# Binder substitutions at the surface of prefoldin subunit 6

The target, prefoldin subunit 6 from Pentapetalae (possibly one domain of the protein): MASSAGLRELQRDLENKANDLSKLQKDISKNHQIRKKYTIQLGENELVLKELDLLNEDANVYKLIGPVLVKQDMAEANANVKKRIEYISAELLL

The starting design, an 81-residue minibinder: SPYIDDIEGMIVILPENLSPEVEEEMVEILEEAIAEARREGGTTADELAEALEEALRENGLNYRVEITQDGRFLVVRVIPQ

Computed backbone of the complex, before any changes:
């Protein structure tokens, strides 16, 4: 039979576990939002890489940076997109 | 089609074998037309393609423009007839 002091200790432990659960649920929700963002960015970078791979080496590729179209070196553009994909993929594995 | 006001990136692919003079002219025309569409707001990718085609045509350059959109990223292709 639980004593009054024992019952009070069980209530406090229950409250602590409820608080821990609430914090964990918030952390899971935050992680889900971050992972959604990175998943979208990964898809966008994979589309860019797919489109660049379809072009020959003589293609004239420009990137819009602010109001200006800046000519891209194809090897550099491919390398930069691949590095971005690697970074995002690594973040999703964590 | 989502409005281009919300895009995070755009690449533009020009035709092969353009003379340097035509390539430079095409870039200037496209830059101005893109800037104008962004100032007006509420332009879709399809409307941008039509505007770019018209801007090129007004300057004596007869090309088609196709735009692929995935999320907030655009790929703009200028295609010879």
């Amino acid at each position: 039979m639980a004593s009054s002091a024992g019952l009070r200790e069980l209530q406090r432990d229950l409250e602590n576990k409820a608080n821990d659960l609430s914090k964990l649920q918030k952390d899971i929700s935050k992680n889900h939002q971050i992972r959604k963002k990175y998943t979208i960015q990964l898809g966008e970078n994979e589309l860019v890489l797919k489109e660049l791979d379809l072009l020959n080496e003589d293609a004239n590729v420009y990137k819009l940076i602010g109001p200006v179209l800046v000519k891209q070196d194809m090897a550099e553009a491919n390398a930069n997109v691949k590095k971005r994909i690697e970074y995002i993929s690594a973040e999703l594995l964590l | 089609s989502p409005y281009i006001d919300d895009i995070e990136g755009m690449i533009v692919i020009l035709p092969e074998n353009l003379s340097p003079e035509v390539e430079e002219e095409m870039v200037e025309i496209l830059e101005e037309a893109i800037a104008e569409a962004r100032r007006e707001g509420g332009t879709t990718a399809d409307e941008l393609a039509e505007a770019l085609e018209e801007a090129l045509r007004e300057n004596g350059l007869n090309y088609r423009v196709e735009i692929t959109q995935d999320g907030r990223f655009l790929v703009v292709r200028v295609i010879p007839q």

The site combines a helical face of the target, carrying Glu44, Leu47, Val48 and Glu51, with the strands that carry Tyr62, Leu64 and Leu69. The binder's first strand pairs with the target backbone at Asn60, Tyr62 and Leu64. Its first helix rests on target Tyr62, Val68 and Leu69, while its second and third strands meet the helical face.

All structures and binding effects here are computed estimates, and confirming them would take experiments. Each step makes substitutions in the template, the best binder so far, which is initially the starting design.

1. Arg72Gln + Phe73Met alters a loop residue that only grazes target Glu44 and a third-strand residue that rests on target Val48. Against the template, the pair likely ties on binding and is not retained. Gln72 stays marginal, Met73 scarcely reaches Val48, and binder Asp70 now lies near the like charge of target Glu51. The aromatic ring at 73 appears dispensable.

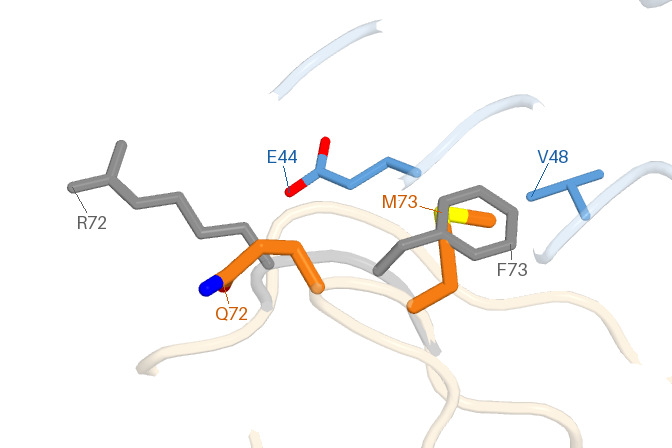
Arg72Gln + Phe73Met beside target Glu44 and Val48, with old side chains in gray, new ones in orange and target residues in blue. Each close-up shows one of several predicted models, with close polar atoms joined by dashes; the description keeps to bonds found in a majority of the models.

2. Val12Thr + Phe73Ile changes the same ring and a first-strand valine, which pairs with the backbone of target Tyr62 and contacts target Leu69. Predicted binding is judged equivalent, so the template stands. Thr12 keeps the backbone hydrogen bond but loses Leu69, while Ile73 touches both Glu44 and Val48 of the target. A small loss and a small gain may cancel.

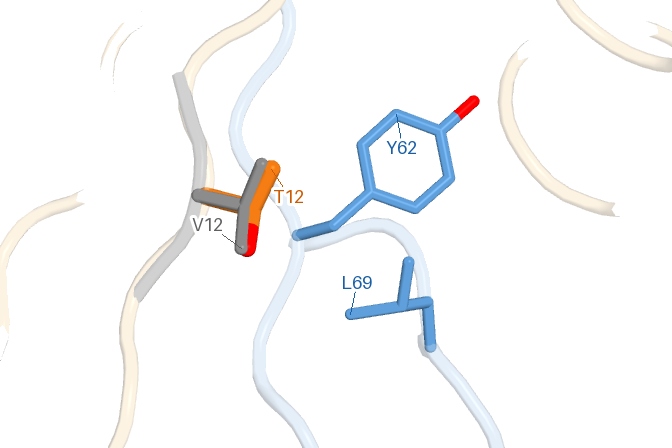
Val12Thr with target Tyr62 and Leu69.

3. Ile11Met + Asp70Arg replaces a first-strand residue lying against target Lys63 and a second-strand residue lying against target Leu47. The variant should bind more tightly, and it becomes the template. Met11 reaches target Val48, Glu51, Leu52 and Val61. Arg70 adds target Gly43, and binder Thr68 gains Leu47. Flexible methionine plausibly fills a largely nonpolar pocket, and removing an acid may suit the glutamate-bearing helix, but the two effects cannot be separated.

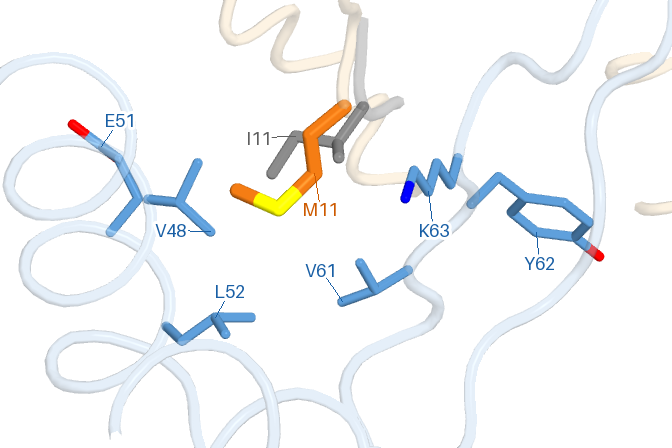
Ile11Met with target Val48, Glu51, Leu52, Val61 and Lys63.

4. Ile13Gln + Arg72Lys involves a first-strand contact with target Leu55 and a loop residue with a backbone hydrogen bond to target Glu44. Benchmarked against the template, the variant ranks far lower for predicted binding and is discarded. Gln13 keeps Leu55 and adds target Ala59, but Lys72 loses the hydrogen bond. Binder Met11 withdraws from target Val48 and Glu51, and binder Glu23 stops packing against target Asn60. These scattered losses do not readily explain so large a drop.

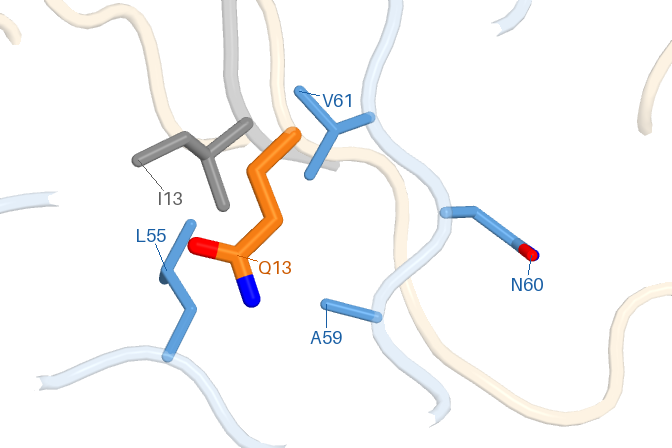
Ile13Gln with target Leu55, Ala59, Asn60 and Val61.

5. Arg77Trp replaces the third-strand residue that forms a salt bridge with target Glu51. With this substitution, predicted binding weakens, and the template is unchanged. Trp77 hydrogen-bonds to Glu51 and lies against both it and target Leu55, but binder Met11 loses Glu51 and binder Val75 loses target Leu47. The bulky ring may unsettle its neighbours as well as removing the charge pair.

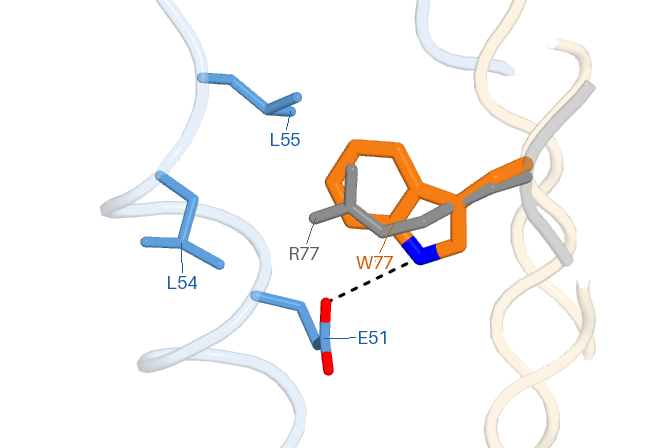
Arg77Trp with target Glu51, Leu54 and Leu55.

6. Ile13Gln + Val75Met + Arg77Ser alters the contact with target Leu55, a third-strand valine touching target Leu47 and Glu51, and the Glu51 salt bridge. The combination likely ties with the template on binding and is set aside. Gln13 moves to target Val61, Met75 keeps only Glu51, Ser77 has no lasting partner, and binder Met11 loses target Val48 and Glu51. Binder Arg72 gains a salt bridge to target Glu44, and binder Leu14 and Glu23 make new interactions with target Asn60. These may compensate, so neither Ile13 nor Arg77 appears essential in every setting.

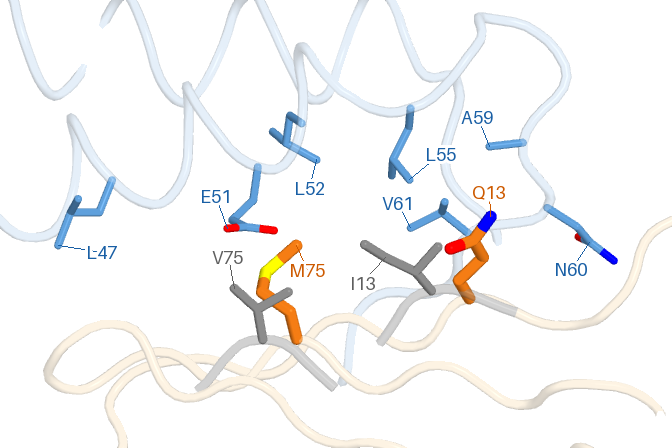
Ile13Gln and Val75Met with target Leu47, Glu51, Leu55 and Val61.

7. Met11His + Val12Leu + Phe73Tyr changes the pocket methionine, the valine against target Tyr62 and Leu69, and the ring now touching target Glu44 and Val48. Predicted binding is judged worse, and the variant is dropped. Leu12 and Tyr73 preserve their predecessors' contacts, but His11 leaves the pocket for target Lys63. Binder Thr68 and Val75 lose target Leu47, and binder Arg70 trades target Gly43 for a salt bridge to Glu51. The vacated pocket is a plausible cause, though it is not tested alone.

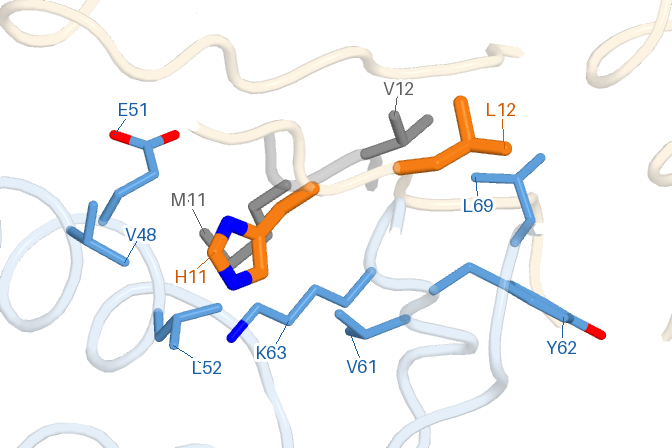
Met11His and Val12Leu with target Val48, Leu52, Val61, Tyr62, Lys63 and Leu69.

8. Ile34Val shortens a first-helix residue that only brushes target Leu64. The variant should bind about as well as the template, which stays in place. Val34 is equally peripheral, so the missing methyl group probably contributes little to the interface.

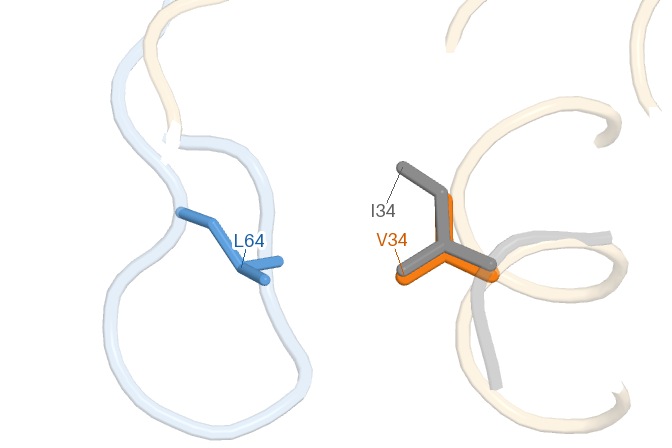
Ile34Val near target Leu64.

9. Leu30Ala + Phe73Tyr trims a first-helix residue that has little contact with target Leu69 and adds a hydroxyl to the ring against target Glu44 and Val48. The variant ranks lower for predicted binding and is not kept. Ala30 remains marginal, and Tyr73 holds only Val48. Binder Arg70 gains a salt bridge to target Glu51, but binder Met11, Glu31 and Thr68 lose target Val61, Val68 and Leu47, respectively. Alanine may weaken support within the binder, or tyrosine may fit poorly.

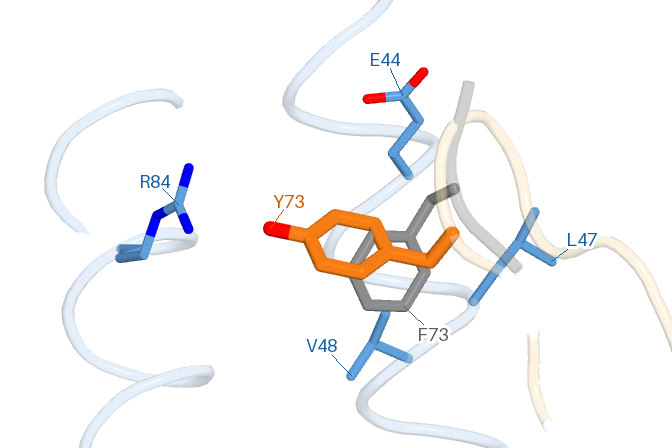
Phe73Tyr with target Glu44, Leu47, Val48 and Arg84.

10. Thr68Phe + Arg77Asn replaces a second-strand contact with target Leu47 and the salt bridge to target Glu51. Computed binding weakens, so the template remains. Neither new side chain engages the target steadily. Binder Val75, Arg70 and Met11 also lose target Leu47, Gly43 and Glu51, respectively, while binder Glu16 gains target Asp58. A loosened hold along the target helix probably accounts for the result.

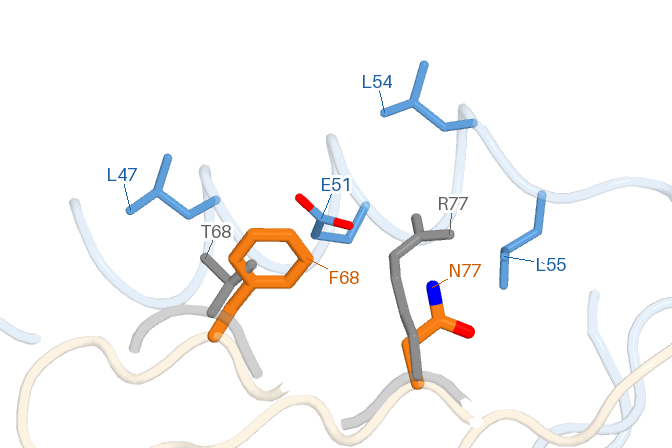
Thr68Phe + Arg77Asn with target Leu47, Glu51, Leu54 and Leu55.

11. Gly9Arg + Arg70Lys + Phe73Ala changes a first-strand glycine with no regular target partner, the arginine on target Gly43 and Leu47, and the ring on target Glu44 and Val48. The combination likely wins on binding and becomes the template. Arg9 hydrogen-bonds to target Asn45 and covers Val48, although it approaches the like charge of target Arg84. Lys70 keeps both contacts, Ala73 retains only Glu44, binder Arg72 forms a salt bridge with Glu44, and binder Met11 loses target Glu51. The smaller residue at 73 may make room for Arg9, but no substitution can be credited individually.

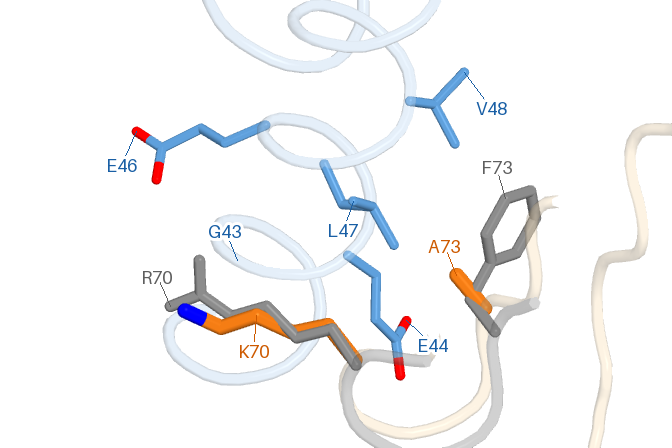
Arg70Lys and Phe73Ala with target Gly43, Glu44, Leu47 and Val48.

12. Glu31Lys reverses the charge of a first-helix residue that contacts target Val68 and Leu69 and hydrogen-bonds to the Leu69 backbone. Predicted binding is judged equivalent, and the substitution is not adopted. Lys31 gives up these interactions for a contact with target Pro67. The hydrogen bond may be worth little because water can replace it.

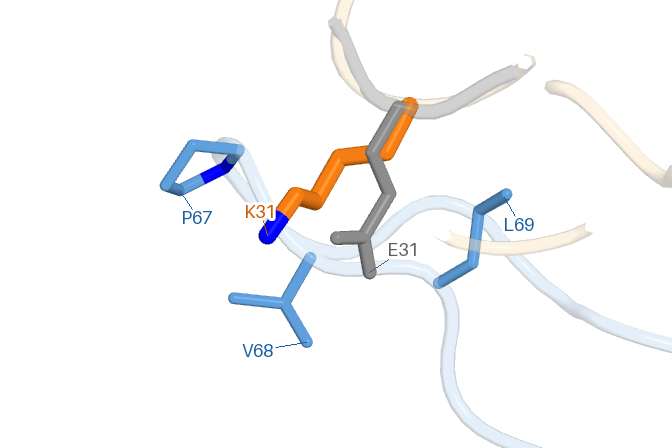
Glu31Lys with target Pro67, Val68 and Leu69.

13. Arg72His alters the loop residue that holds target Glu44 through both a backbone hydrogen bond and a salt bridge. The variant should bind about as well as the template, which is kept. His72 preserves only the hydrogen bond, suggesting that this charge pair adds little.

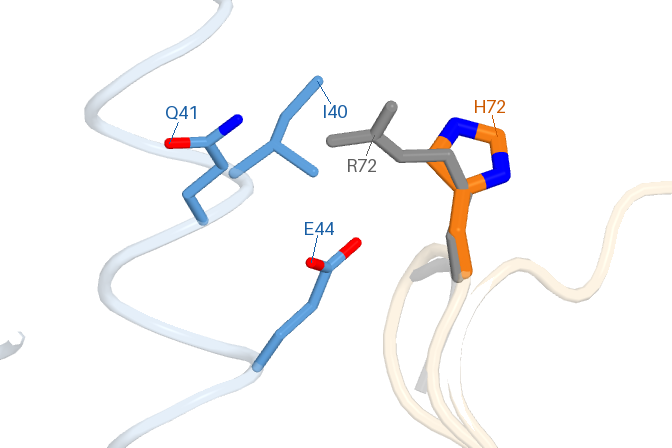
Arg72His with target Ile40, Gln41 and Glu44.

14. Met11Trp + Ile13Tyr + Leu14Ile changes three first-strand residues. Met11 touches target Val48, Leu52 and Val61, Ile13 touches target Leu55, and Leu14 rests on target Tyr62 while pairing with the Asn60 backbone. The variant ranks lower for predicted binding and is discarded. Ile14 preserves its interactions, and Tyr13 adds target Glu51, Leu52 and Val61. Trp11 exchanges Leu52 for target Lys63, Ala77 and Val81, while binder Arg9 loses Val48. Contact is broader, but two large rings on the same face of the strand may crowd the pocket.

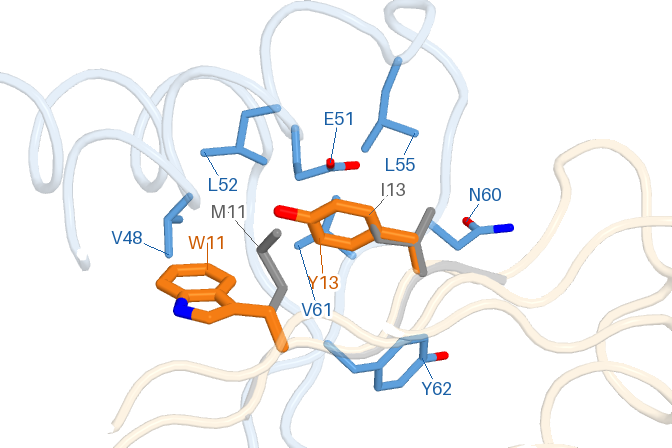
Met11Trp and Ile13Tyr with target Val48, Glu51, Leu52, Leu55 and Val61.

15. Glu16Pro + Ile34Val replaces a loop residue hydrogen-bonded to target Asn56 and the helix residue at the fringe of target Leu64. Predicted binding holds steady, and the template is unchanged. Pro16 loses the hydrogen bond and merely skims target Asp58 and Asn60, while Val34 stays peripheral. Both positions seem tolerant.

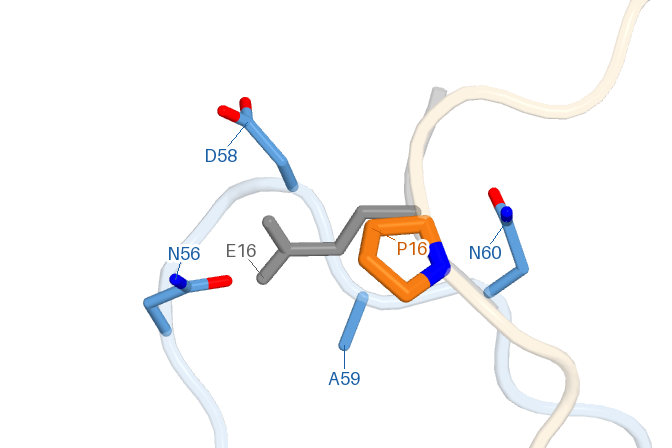
Glu16Pro with target Asn56, Asp58, Ala59 and Asn60.

16. Ala73Leu enlarges a third-strand residue that touches only target Glu44. Against the template, it likely wins on binding and is adopted. Leu73 lies against target Glu44, Leu47 and Val48, while binder Arg9 loses Val48 and binder Arg72 loses its Glu44 salt bridge. The gain belongs to this single substitution, and probably arises because leucine covers nonpolar helix surface that alanine cannot reach.

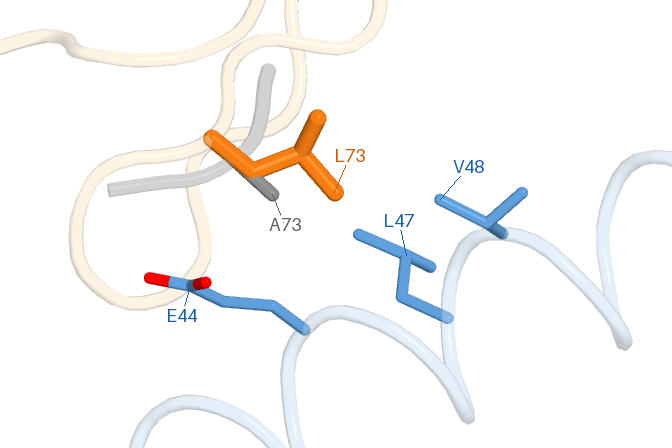
Ala73Leu with target Glu44, Leu47 and Val48.

The best design overall carries Gly9Arg + Ile11Met + Asp70Lys + Phe73Leu relative to the start. It is predicted to bind far better than the starting design, and its interface is modelled with confidence.

Its sequence: SPYIDDIERMMVILPENLSPEVEEEMVEILEEAIAEARREGGTTADELAEALEEALRENGLNYRVEITQKGRLLVVRVIPQ

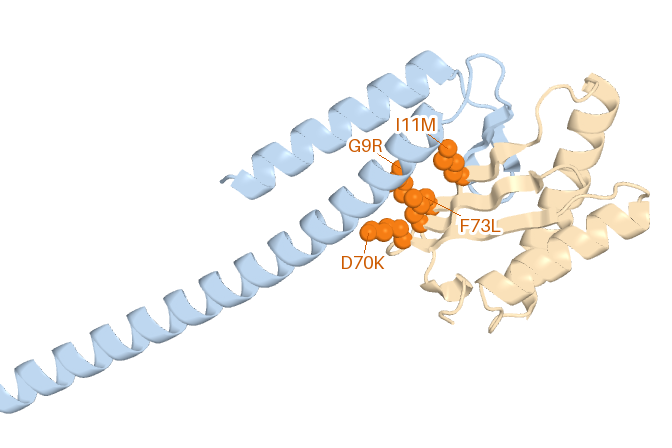
The final complex, with the target in pale blue, the binder in pale orange and side chains that differ from the start as orange spheres.

The predictions favor a binder that keeps the backbone pairing of Met10, Val12 and Leu14 with target Leu64, Tyr62 and Asn60, and builds nonpolar packing beside it. Position 11 appears best served by a flexible hydrophobic chain reaching target Val48, Leu52 and Val61. Position 73 favors leucine over alanine against target Leu47 and Val48, with binder Thr68 and Val75 also covering Leu47.

Basic residues accompany this packing along the target helix. Arg9 hydrogen-bonds to target Asn45 and, in the final model, forms a salt bridge with Glu44. Lys70 lies against target Gly43, and Arg77 pairs with target Glu51. The benefits at 9 and 70 are seen only in combinations, and an added salt bridge does not by itself assure better predicted binding. Binder positions 16, 31 and 34 tolerate the changes tried, as does 72 with histidine.

The predictions disfavor tryptophan at 77. Less certainly, because they come with other substitutions, they also disfavor histidine or tryptophan at 11, tyrosine at 13 or 73, phenylalanine at 68, alanine at 30, and Gln13 together with Lys72. At this site, side chains that fit without displacing their neighbours appear more useful than those that simply touch more of the target.